# Minibinder variants against a bacterial four helix bundle protein

A serine near the end of the target, a bacterial four helix bundle protein, sat within the binding site, where it met both polar and hydrophobic side chains of a 77-residue minibinder. All structures and outcomes described here were computed, not measured.

Target sequence: MKNFKELNVWQKSYALCREIYKTTHAFPVEEKYGLSSQMRRAAISIPSNIAEGYGRKTILDYVRCLYIAYGSICELETQILLSGDLNYLNESDKNALLEKLKEVERMLMALIKSLENKKTLNP

Starting binder: QFDESDPLVKAIFKDEGEEYVEILAEYDEETAELFKAFVNSDDFSLESVRSFFEDNGYGYLFQIFEIAFHLFLEEAQ

In silico complex, binder last:
């Protein structure tokens, strides 16, 4: 594998960023520097930390970057749920975003578990 | 690259294969059982693992398998 751009988890999280930018563009203008901005930051952090971790020299540093990406997934999930509660997203669009986010989460956790299990086996 | 006939390479590759039986079992127990049998077969190689994961809809797990394998091999050398 030549670089992080070939990783499916990176590609999926990057596509999700583009969806969040498109979705939040339709949010009320009052949210431009509020929820819209915060959601975009959380969304960008996911593929950014996956890419950064891929470039790290040690497995420990790699896993640390991936856990930051995981934290951003949790933050974005909260923001998507709130957007639905505030009626900025209809149920169909909210659920579609949550399903895409869940797919990224599953892929990311498989990578984290794969790397951590080897660390545990050789304490 | 690496030499698949090297005992160290074989050991790390086998160990990674056994780890992914457990990872697969979290998602798909039937596929995990098939992979377990595959890990213990003479056909167990990097290319055949790629085919196994891709044919079962788990291509992203092969990407992760490959990353972990190379990192552990590099750490062992």
């Amino acid at each position: 594998m030549k670089n992080f751009k070939e990783l499916n988890v990176w590609q999926k999280s990057y596509a999700l960023c583009r969806e969040i930018y498109k979705t939040t563009h339709a949010f009320p203008v009052e949210e431009k520097y509020g929820l819209s901005s915060q959601m975009r930051r959380a969304a960008i952090s996911i593929p950014s930390n996956i890419a950064e971790g891929y470039g790290r020299k040690t497995i420990l540093d790699y896993v640390r970057c991936l856990y930051i990406a995981y934290g951003s997934i949790c933050e974005l999930e909260t923001q998507i749920l709130l957007s639905g509660d505030l009626n900025y997203l209809n149920e169909s669009d909210k659920n579609a975003l949550l399903e895409k986010l869940k797919e990224v989460e599953r892929m990311l956790m498989a990578l984290i578990k794969s790397l951590e299990n080897k660390k545990t086996l050789n304490p | 690259q690496f030499d698949e006939s090297d005992p160290l390479v074989k050991a790390i590759f086998k160990d990674e294969g056994e780890e992914y039986v457990e990872i697969l079992a979290e998602y798909d127990e039937e596929t995990a059982e098939l992979f377990k049998a595959f890990v213990n077969s003479d056909d167990f190689s990097l290319e055949s693992v790629r085919s196994f994961f891709e044919d079962n809809g788990y291509g992203y797990l092969f990407q992760i398998f490959e990353i972990a394998f190379h990192l552990f091999l590099e750490e062992a050398q």

That serine, Ser114, hydrogen-bonded to Glu16 and Tyr20 on binder helix 1. Binder helix 4 covered target Leu7, Asn8, Ile59, Tyr62, Met107, Ala110 and Leu111. Each candidate carried mutations in the binder and was compared with the current lead, initially the starting design.

(1) Ile23 to Leu with Glu26 to Asp, both in helix 1, scored about level with the start. Ile23 had rested against target Ser114, whereas leucine only grazed Ala110 and Ser114. The shorter aspartate kept the salt bridge to target Lys113. The pair was not carried forward.

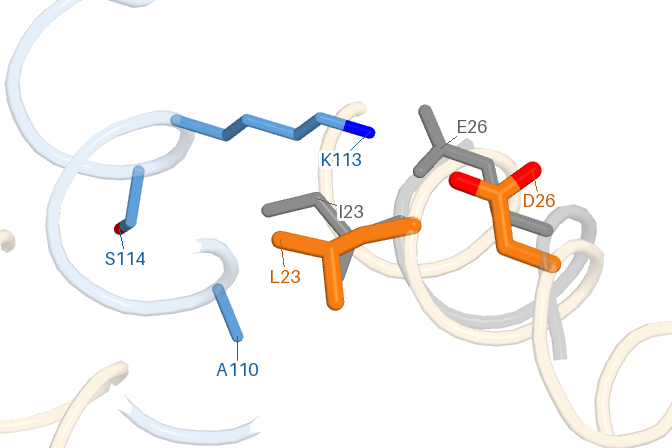
Ile23 to Leu and Glu26 to Asp, with old side chains in gray, new ones in orange, and target Ala110, Lys113 and Ser114 in blue. In every panel, a dashed line is a polar contact in that particular model; the text follows the consensus of the predictions, so the two can differ.

(2) Glu26 to Tyr in helix 1 with Ile67 to Phe in helix 4 came out far behind in the prediction, with no reliable binding pose. Tyrosine removed the charge that paired with target Lys113. Ile67 had only brushed target Leu7, Tyr54 and Tyr62, but a ring may not have fitted there.

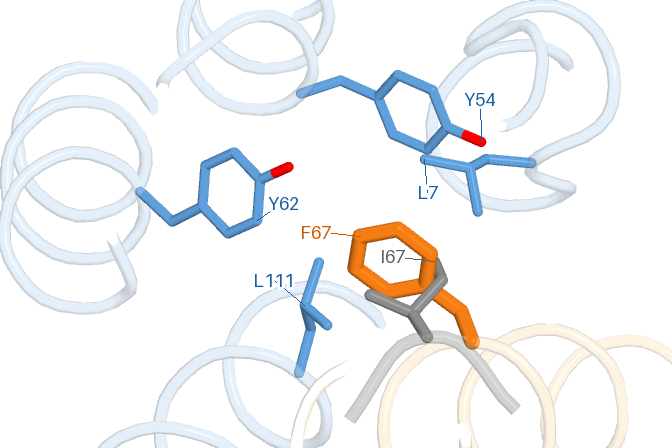
Ile67 to Phe among target Leu7, Tyr54, Tyr62 and Leu111.

(3) Glu26 to Asp with Tyr60 to Phe in helix 4 was favored by the calculation and became the current lead. Asp26 still paired with target Lys113, Phe60 still lay against Asn8 and Met107, and binder Ile67 gained contact with target Met1. Losing the hydroxyl may have suited the nonpolar methionine, although neither mutation was tested alone.

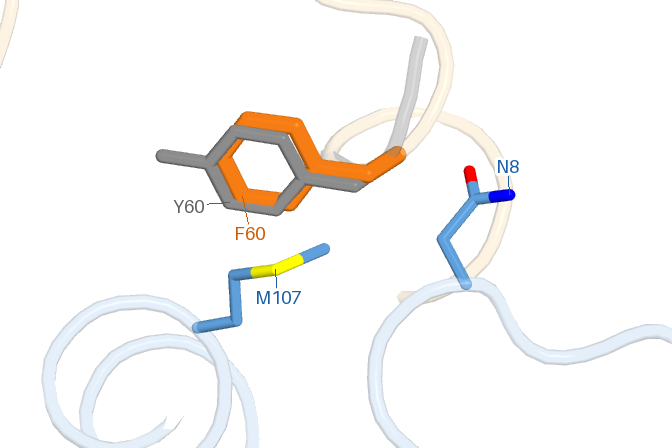
Tyr60 to Phe beside target Asn8 and Met107.

(4) Ile64 to Thr with Leu71 to Asp, both in helix 4, scored far below the current lead and could not be placed with confidence. Ile64 had covered target Ala110 and Leu111, and Leu71 had covered Ile59 and Tyr62. Burying polar or charged groups against these hydrophobic patches was probably costly.

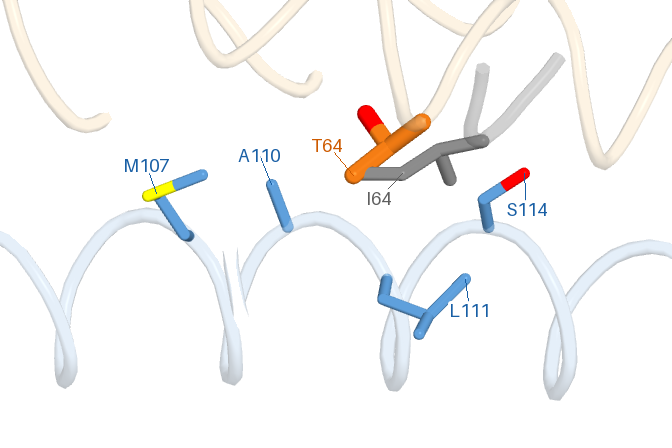
Ile64 to Thr near target Met107, Ala110, Leu111 and Ser114.

(5) Glu19 to Val in helix 1 with Gln63 to Trp in helix 4 was strongly disfavored, leaving the pose uncertain. Glu19 had hydrogen-bonded to target Asn117, and Gln63 to the backbone of target Glu6 and Asn8. This pair alone could not show which loss mattered.

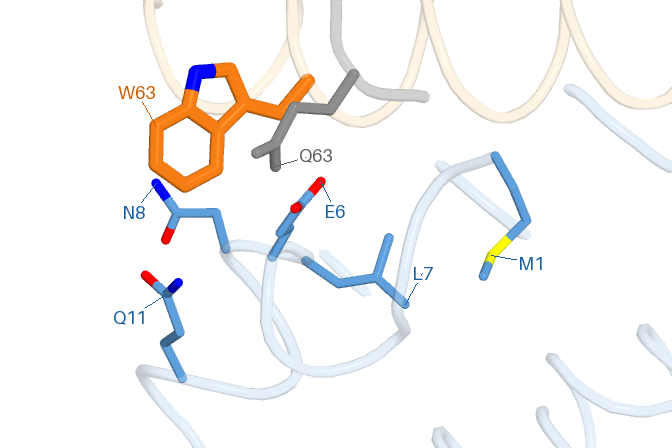
Gln63 to Trp near target Met1, Glu6, Leu7 and Asn8.

(6) Tyr27 to Met in helix 1 with Gln63 to Trp was far inferior by the score and gave no dependable pose. Tyr27 had leaned on target Arg106 and hydrogen-bonded to its backbone. Methionine lacked the hydroxyl for that bond, and tryptophan lacked glutamine's amide.

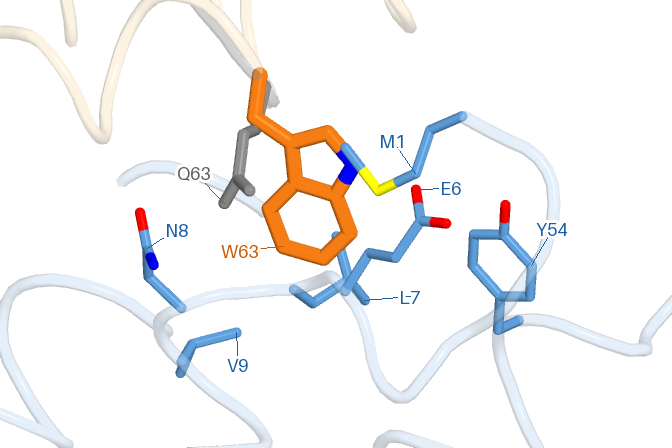
Gln63 to Trp, overlaid on the earlier pose, with target Glu6, Leu7 and Asn8.

(7) Phe60 to Val with Ile64 to Gln fell far behind in the prediction, without a settled pose. Valine offered less surface to target Asn8 and Met107, while glutamine put a polar group where isoleucine had met Ala110 and Leu111. Either could have undermined the packing of helix 4.

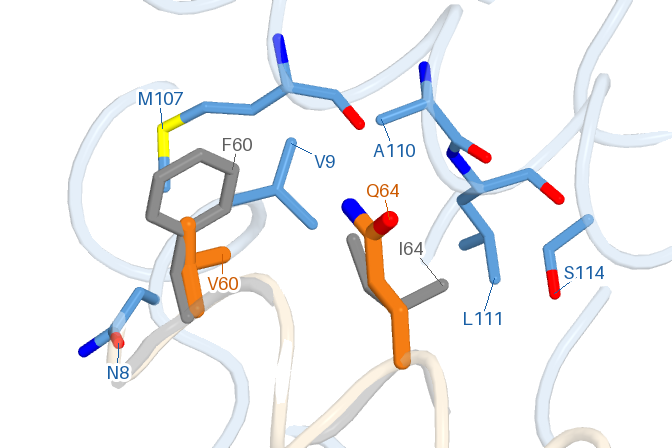
Phe60 to Val and Ile64 to Gln, overlaid on the earlier pose, with target Asn8, Met107, Ala110 and Leu111.

(8) Asp15 to Val with Ile23 to Thr, both in helix 1, scored below the current lead. Asp15 had formed a salt bridge with target Lys118, and Ile23 had touched Lys113 and Ser114. Neither replacement held a steady contact. Binder Glu16, Glu19 and Ala68 picked up contacts with Lys118, apparently too little to compensate.

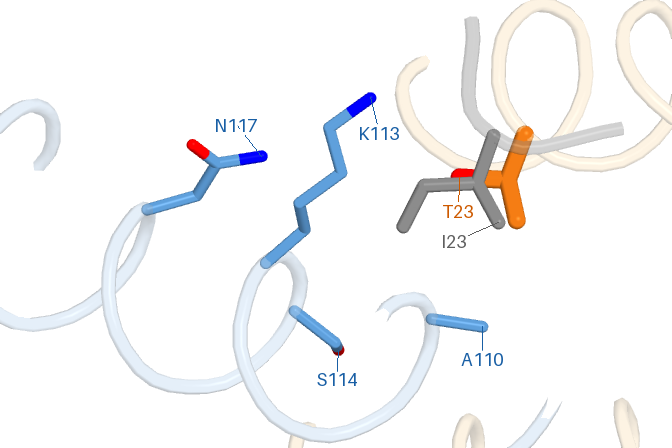
Ile23 to Thr near target Ala110, Lys113, Ser114 and Asn117.

(9) Gly59 to Thr with Gln63 to His, both in helix 4, was heavily disfavored, and no trustworthy pose emerged. Gly59 had just reached target Asn8, so an added side chain may have crowded it. Histidine may also have missed glutamine's bonds to the target backbone.

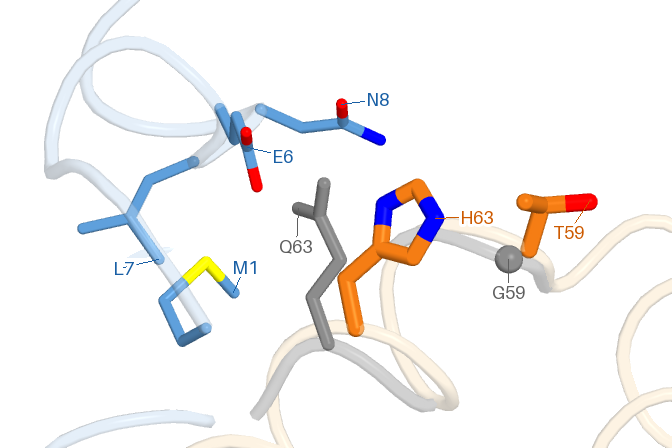
Gly59 to Thr and Gln63 to His beside target Met1, Glu6, Leu7 and Asn8.

(10) Ala68 to Pro scored far below the current lead, with its placement unresolved. Alanine had sat against target Ser114. Proline, which cannot donate a backbone hydrogen bond, probably distorted helix 4.

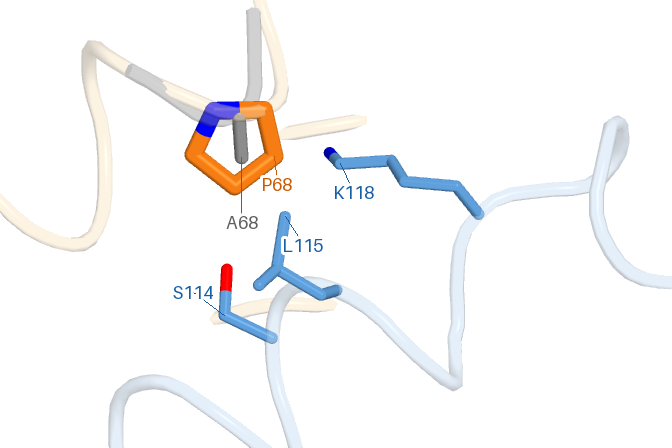
Ala68 to Pro near target Ser114, Leu115 and Lys118.

(11) Glu19 to Val alone came out far ahead and became the current lead. Valine gave up the hydrogen bond to target Asn117 but packed against both Asn117 and Lys113, plausibly suiting the lysine's hydrocarbon stem. Binder Asp15 gained a backbone hydrogen bond to Asn117 and contact with target Lys119, while binder Glu16 settled against Ser114. This pointed to Trp63 as the liability in candidate 5.

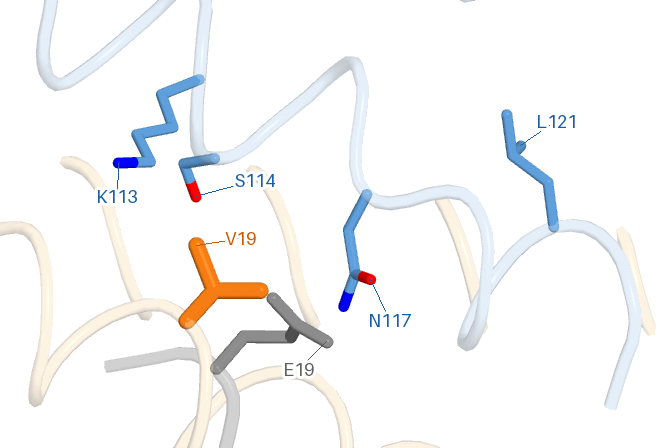
Glu19 to Val among target Lys113, Ser114, Asn117 and Leu121.

(12) Phe13 to Leu in helix 1 left the score essentially unchanged and was not kept. Neither side chain made steady contact with the target, and both were hydrophobic, which may explain the tolerance.

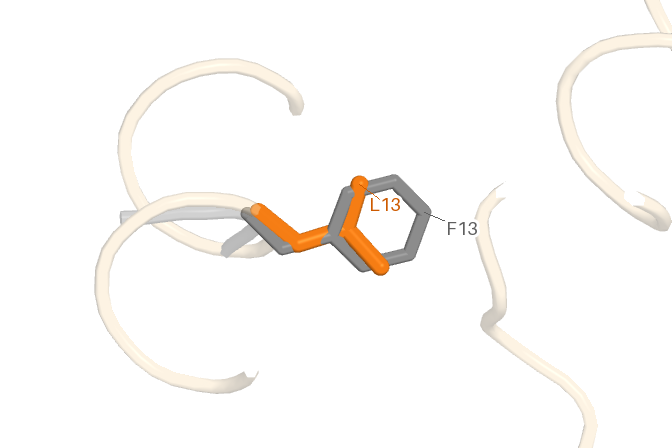
Phe13 to Leu, with no target residue close enough to draw.

(13) Asp26 to Trp with Tyr27 to Trp was markedly inferior by the score and lacked a credible pose. Both original residues had made hydrogen bonds with target Arg106. Adjacent indole rings may have been too bulky for this part of helix 1.

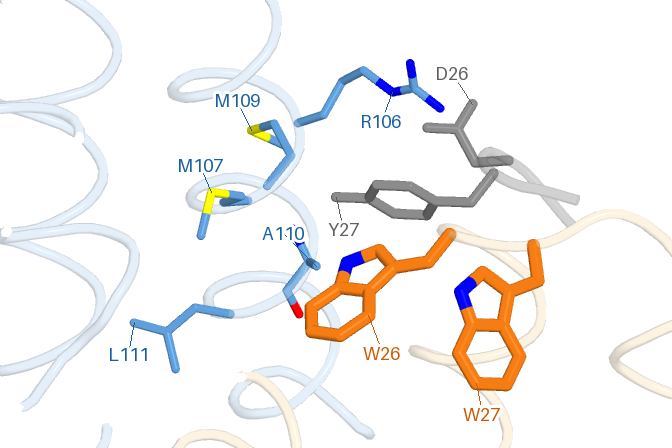
Asp26 to Trp and Tyr27 to Trp, overlaid on the earlier pose, with target Arg106, Met107 and Ala110.

(14) Ile12 to Arg in helix 1 came out far behind. Isoleucine had touched target Thr120, and arginine reached Leu121 as well, while binder Glu75 gained a bond to the backbone of target Ile59. However, binder Asp15 and Glu16 lost their hydrogen bonds to Asn117, and Glu16 its packing against Ser114, suggesting that the long, charged side chain unseated its neighbors.

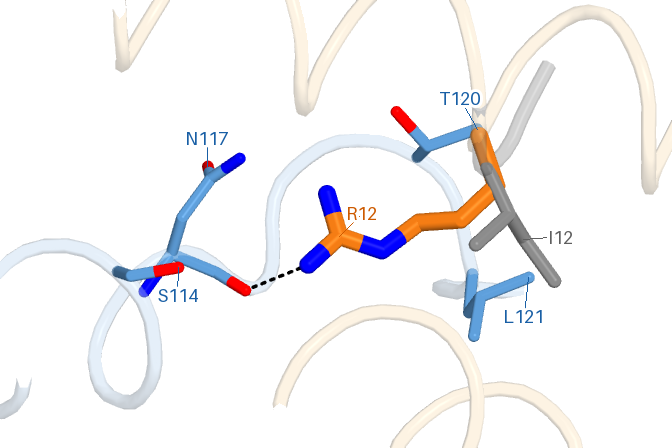
Ile12 to Arg near target Ser114, Asn117, Thr120 and Leu121.

(15) Gln63 to His alone was strongly disfavored by the calculation, which found no reliable pose. Glutamine had lain along target Leu7 and Asn8 and bonded to the backbone of Glu6 and Asn8. A rigid imidazole probably could not reproduce the amide's reach and bonding geometry.

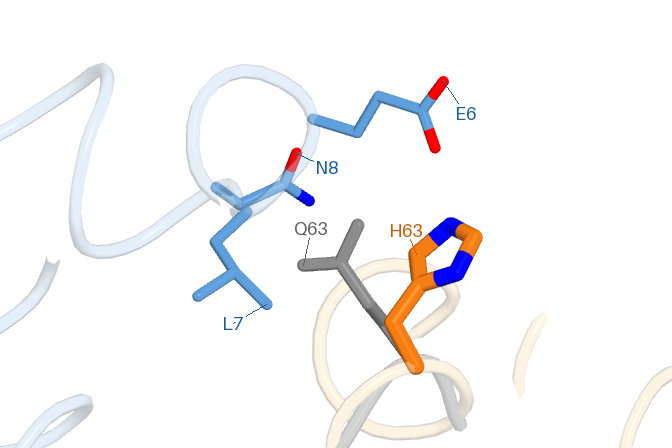
Gln63 to His, overlaid on the earlier pose, with target Glu6, Leu7 and Asn8.

(16) Glu22 to Thr in helix 1 with Phe72 to Ser in helix 4 scored far below the current lead. Position 22 only skimmed target Lys113 either way. Phe72 had nestled among target Ile59, Leu115, Asn117, Thr120 and Leu121, whereas serine offered just a hydrogen bond to Lys118. Binder Asp15 and Glu16 also lost contacts, though Glu16 gained a salt bridge to Lys118. The missing ring was the likelier cause, but was not tested separately.

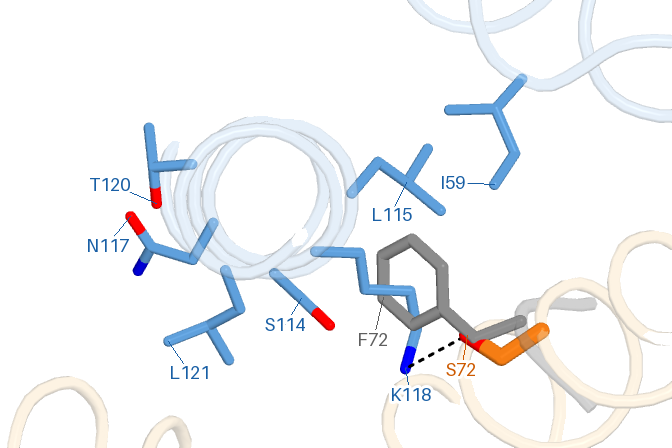
Phe72 to Ser among target Ile59, Leu115, Lys118 and Leu121.

(17) Glu18 to Tyr in helix 1 with Gln63 to Trp was far inferior by the score, with no well-defined pose. Tyrosine removed the charge that paired with target Lys119, and position 63 again lost the amide that bonded to the target backbone.

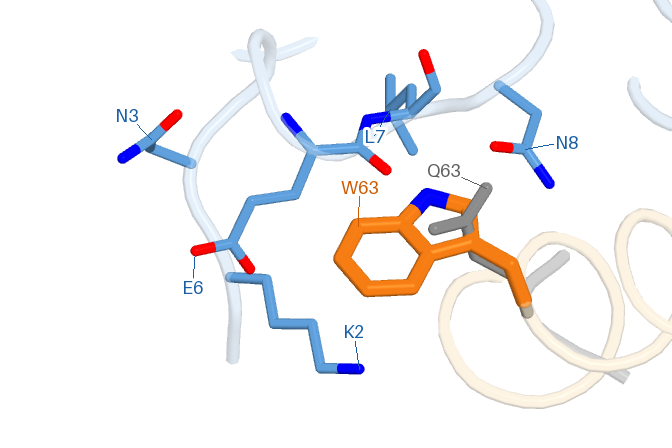
Gln63 to Trp near target Lys2, Asn3, Glu6, Leu7 and Asn8.

(18) Phe60 to Ile finished far behind in the prediction. Both residues packed against target Asn8 and Met107, so the contacts did not explain the gap. A flat aromatic ring may have fitted this surface better than a branched chain.

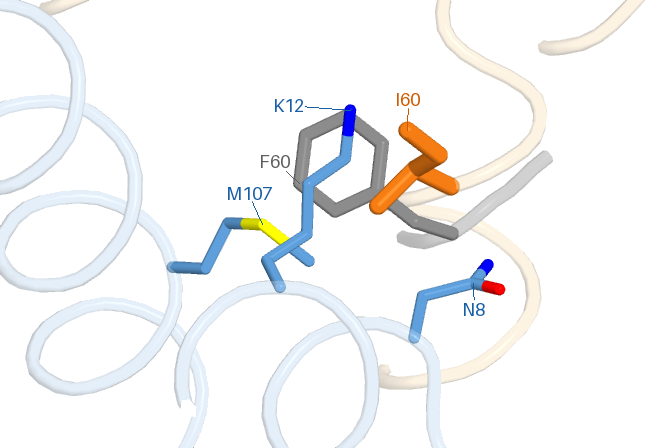
Phe60 to Ile beside target Asn8, Lys12 and Met107.

(19) Leu8 to Ala with Tyr27 to Glu, both in helix 1, was heavily disfavored. Glu27 formed a salt bridge with target Arg106 in place of tyrosine's packing and backbone bond, and binder Asp15, Glu16 and Asp26 each lost a contact. Charge pairing may have been a poor substitute for the ring. Position 8 had no steady target contact before or after, but could have affected the binder's fold.

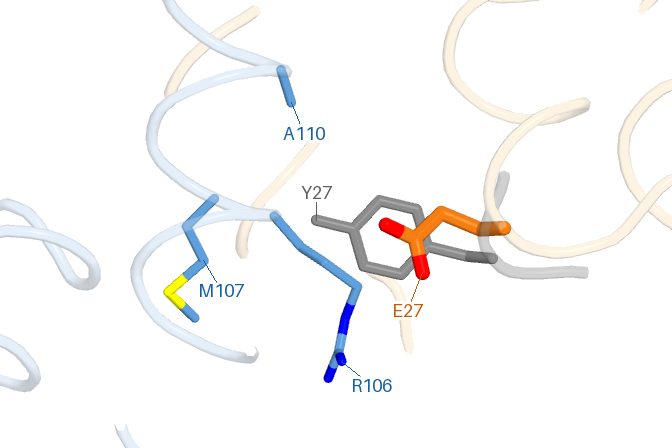
Tyr27 to Glu near target Arg106, Met107 and Ala110.

The best design overall was candidate 11, which carried Glu19 to Val, Glu26 to Asp and Tyr60 to Phe. It scored far above the start, and its interface was predicted with confidence.

Final binder: QFDESDPLVKAIFKDEGEVYVEILADYDEETAELFKAFVNSDDFSLESVRSFFEDNGYGFLFQIFEIAFHLFLEEAQ

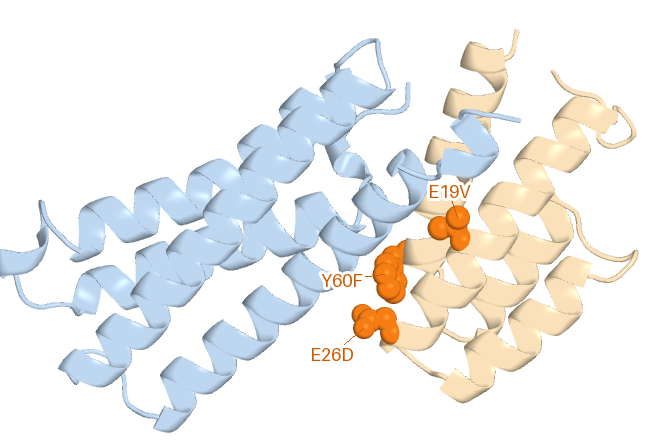
The final complex, with the target in pale blue, the binder in pale orange and side chains that differ from the start as orange spheres.

On binder helix 4, the predictions favored glutamine at 63 to bond with the backbone of target Glu6 and Asn8, phenylalanine at 60 against Asn8 and Met107, and alanine over proline at 68. Paired mutations also supported keeping hydrophobic Ile64 against target Ala110 and Leu111, and Leu71 and Phe72 around target Ile59.

On helix 1, they favored valine at 19 against target Lys113 and Asn117, and isoleucine over arginine at 12. The evidence for Ile23, an acid at 26 and Tyr27 beside target Arg106 came only from pairs, and binder Glu16 and Tyr20, which bonded to Ser114, were never varied. The calculation disfavored histidine or tryptophan at 63, branched aliphatic residues at 60, and candidates that added bulky rings at 26 or polar groups on the hydrophobic face of helix 4.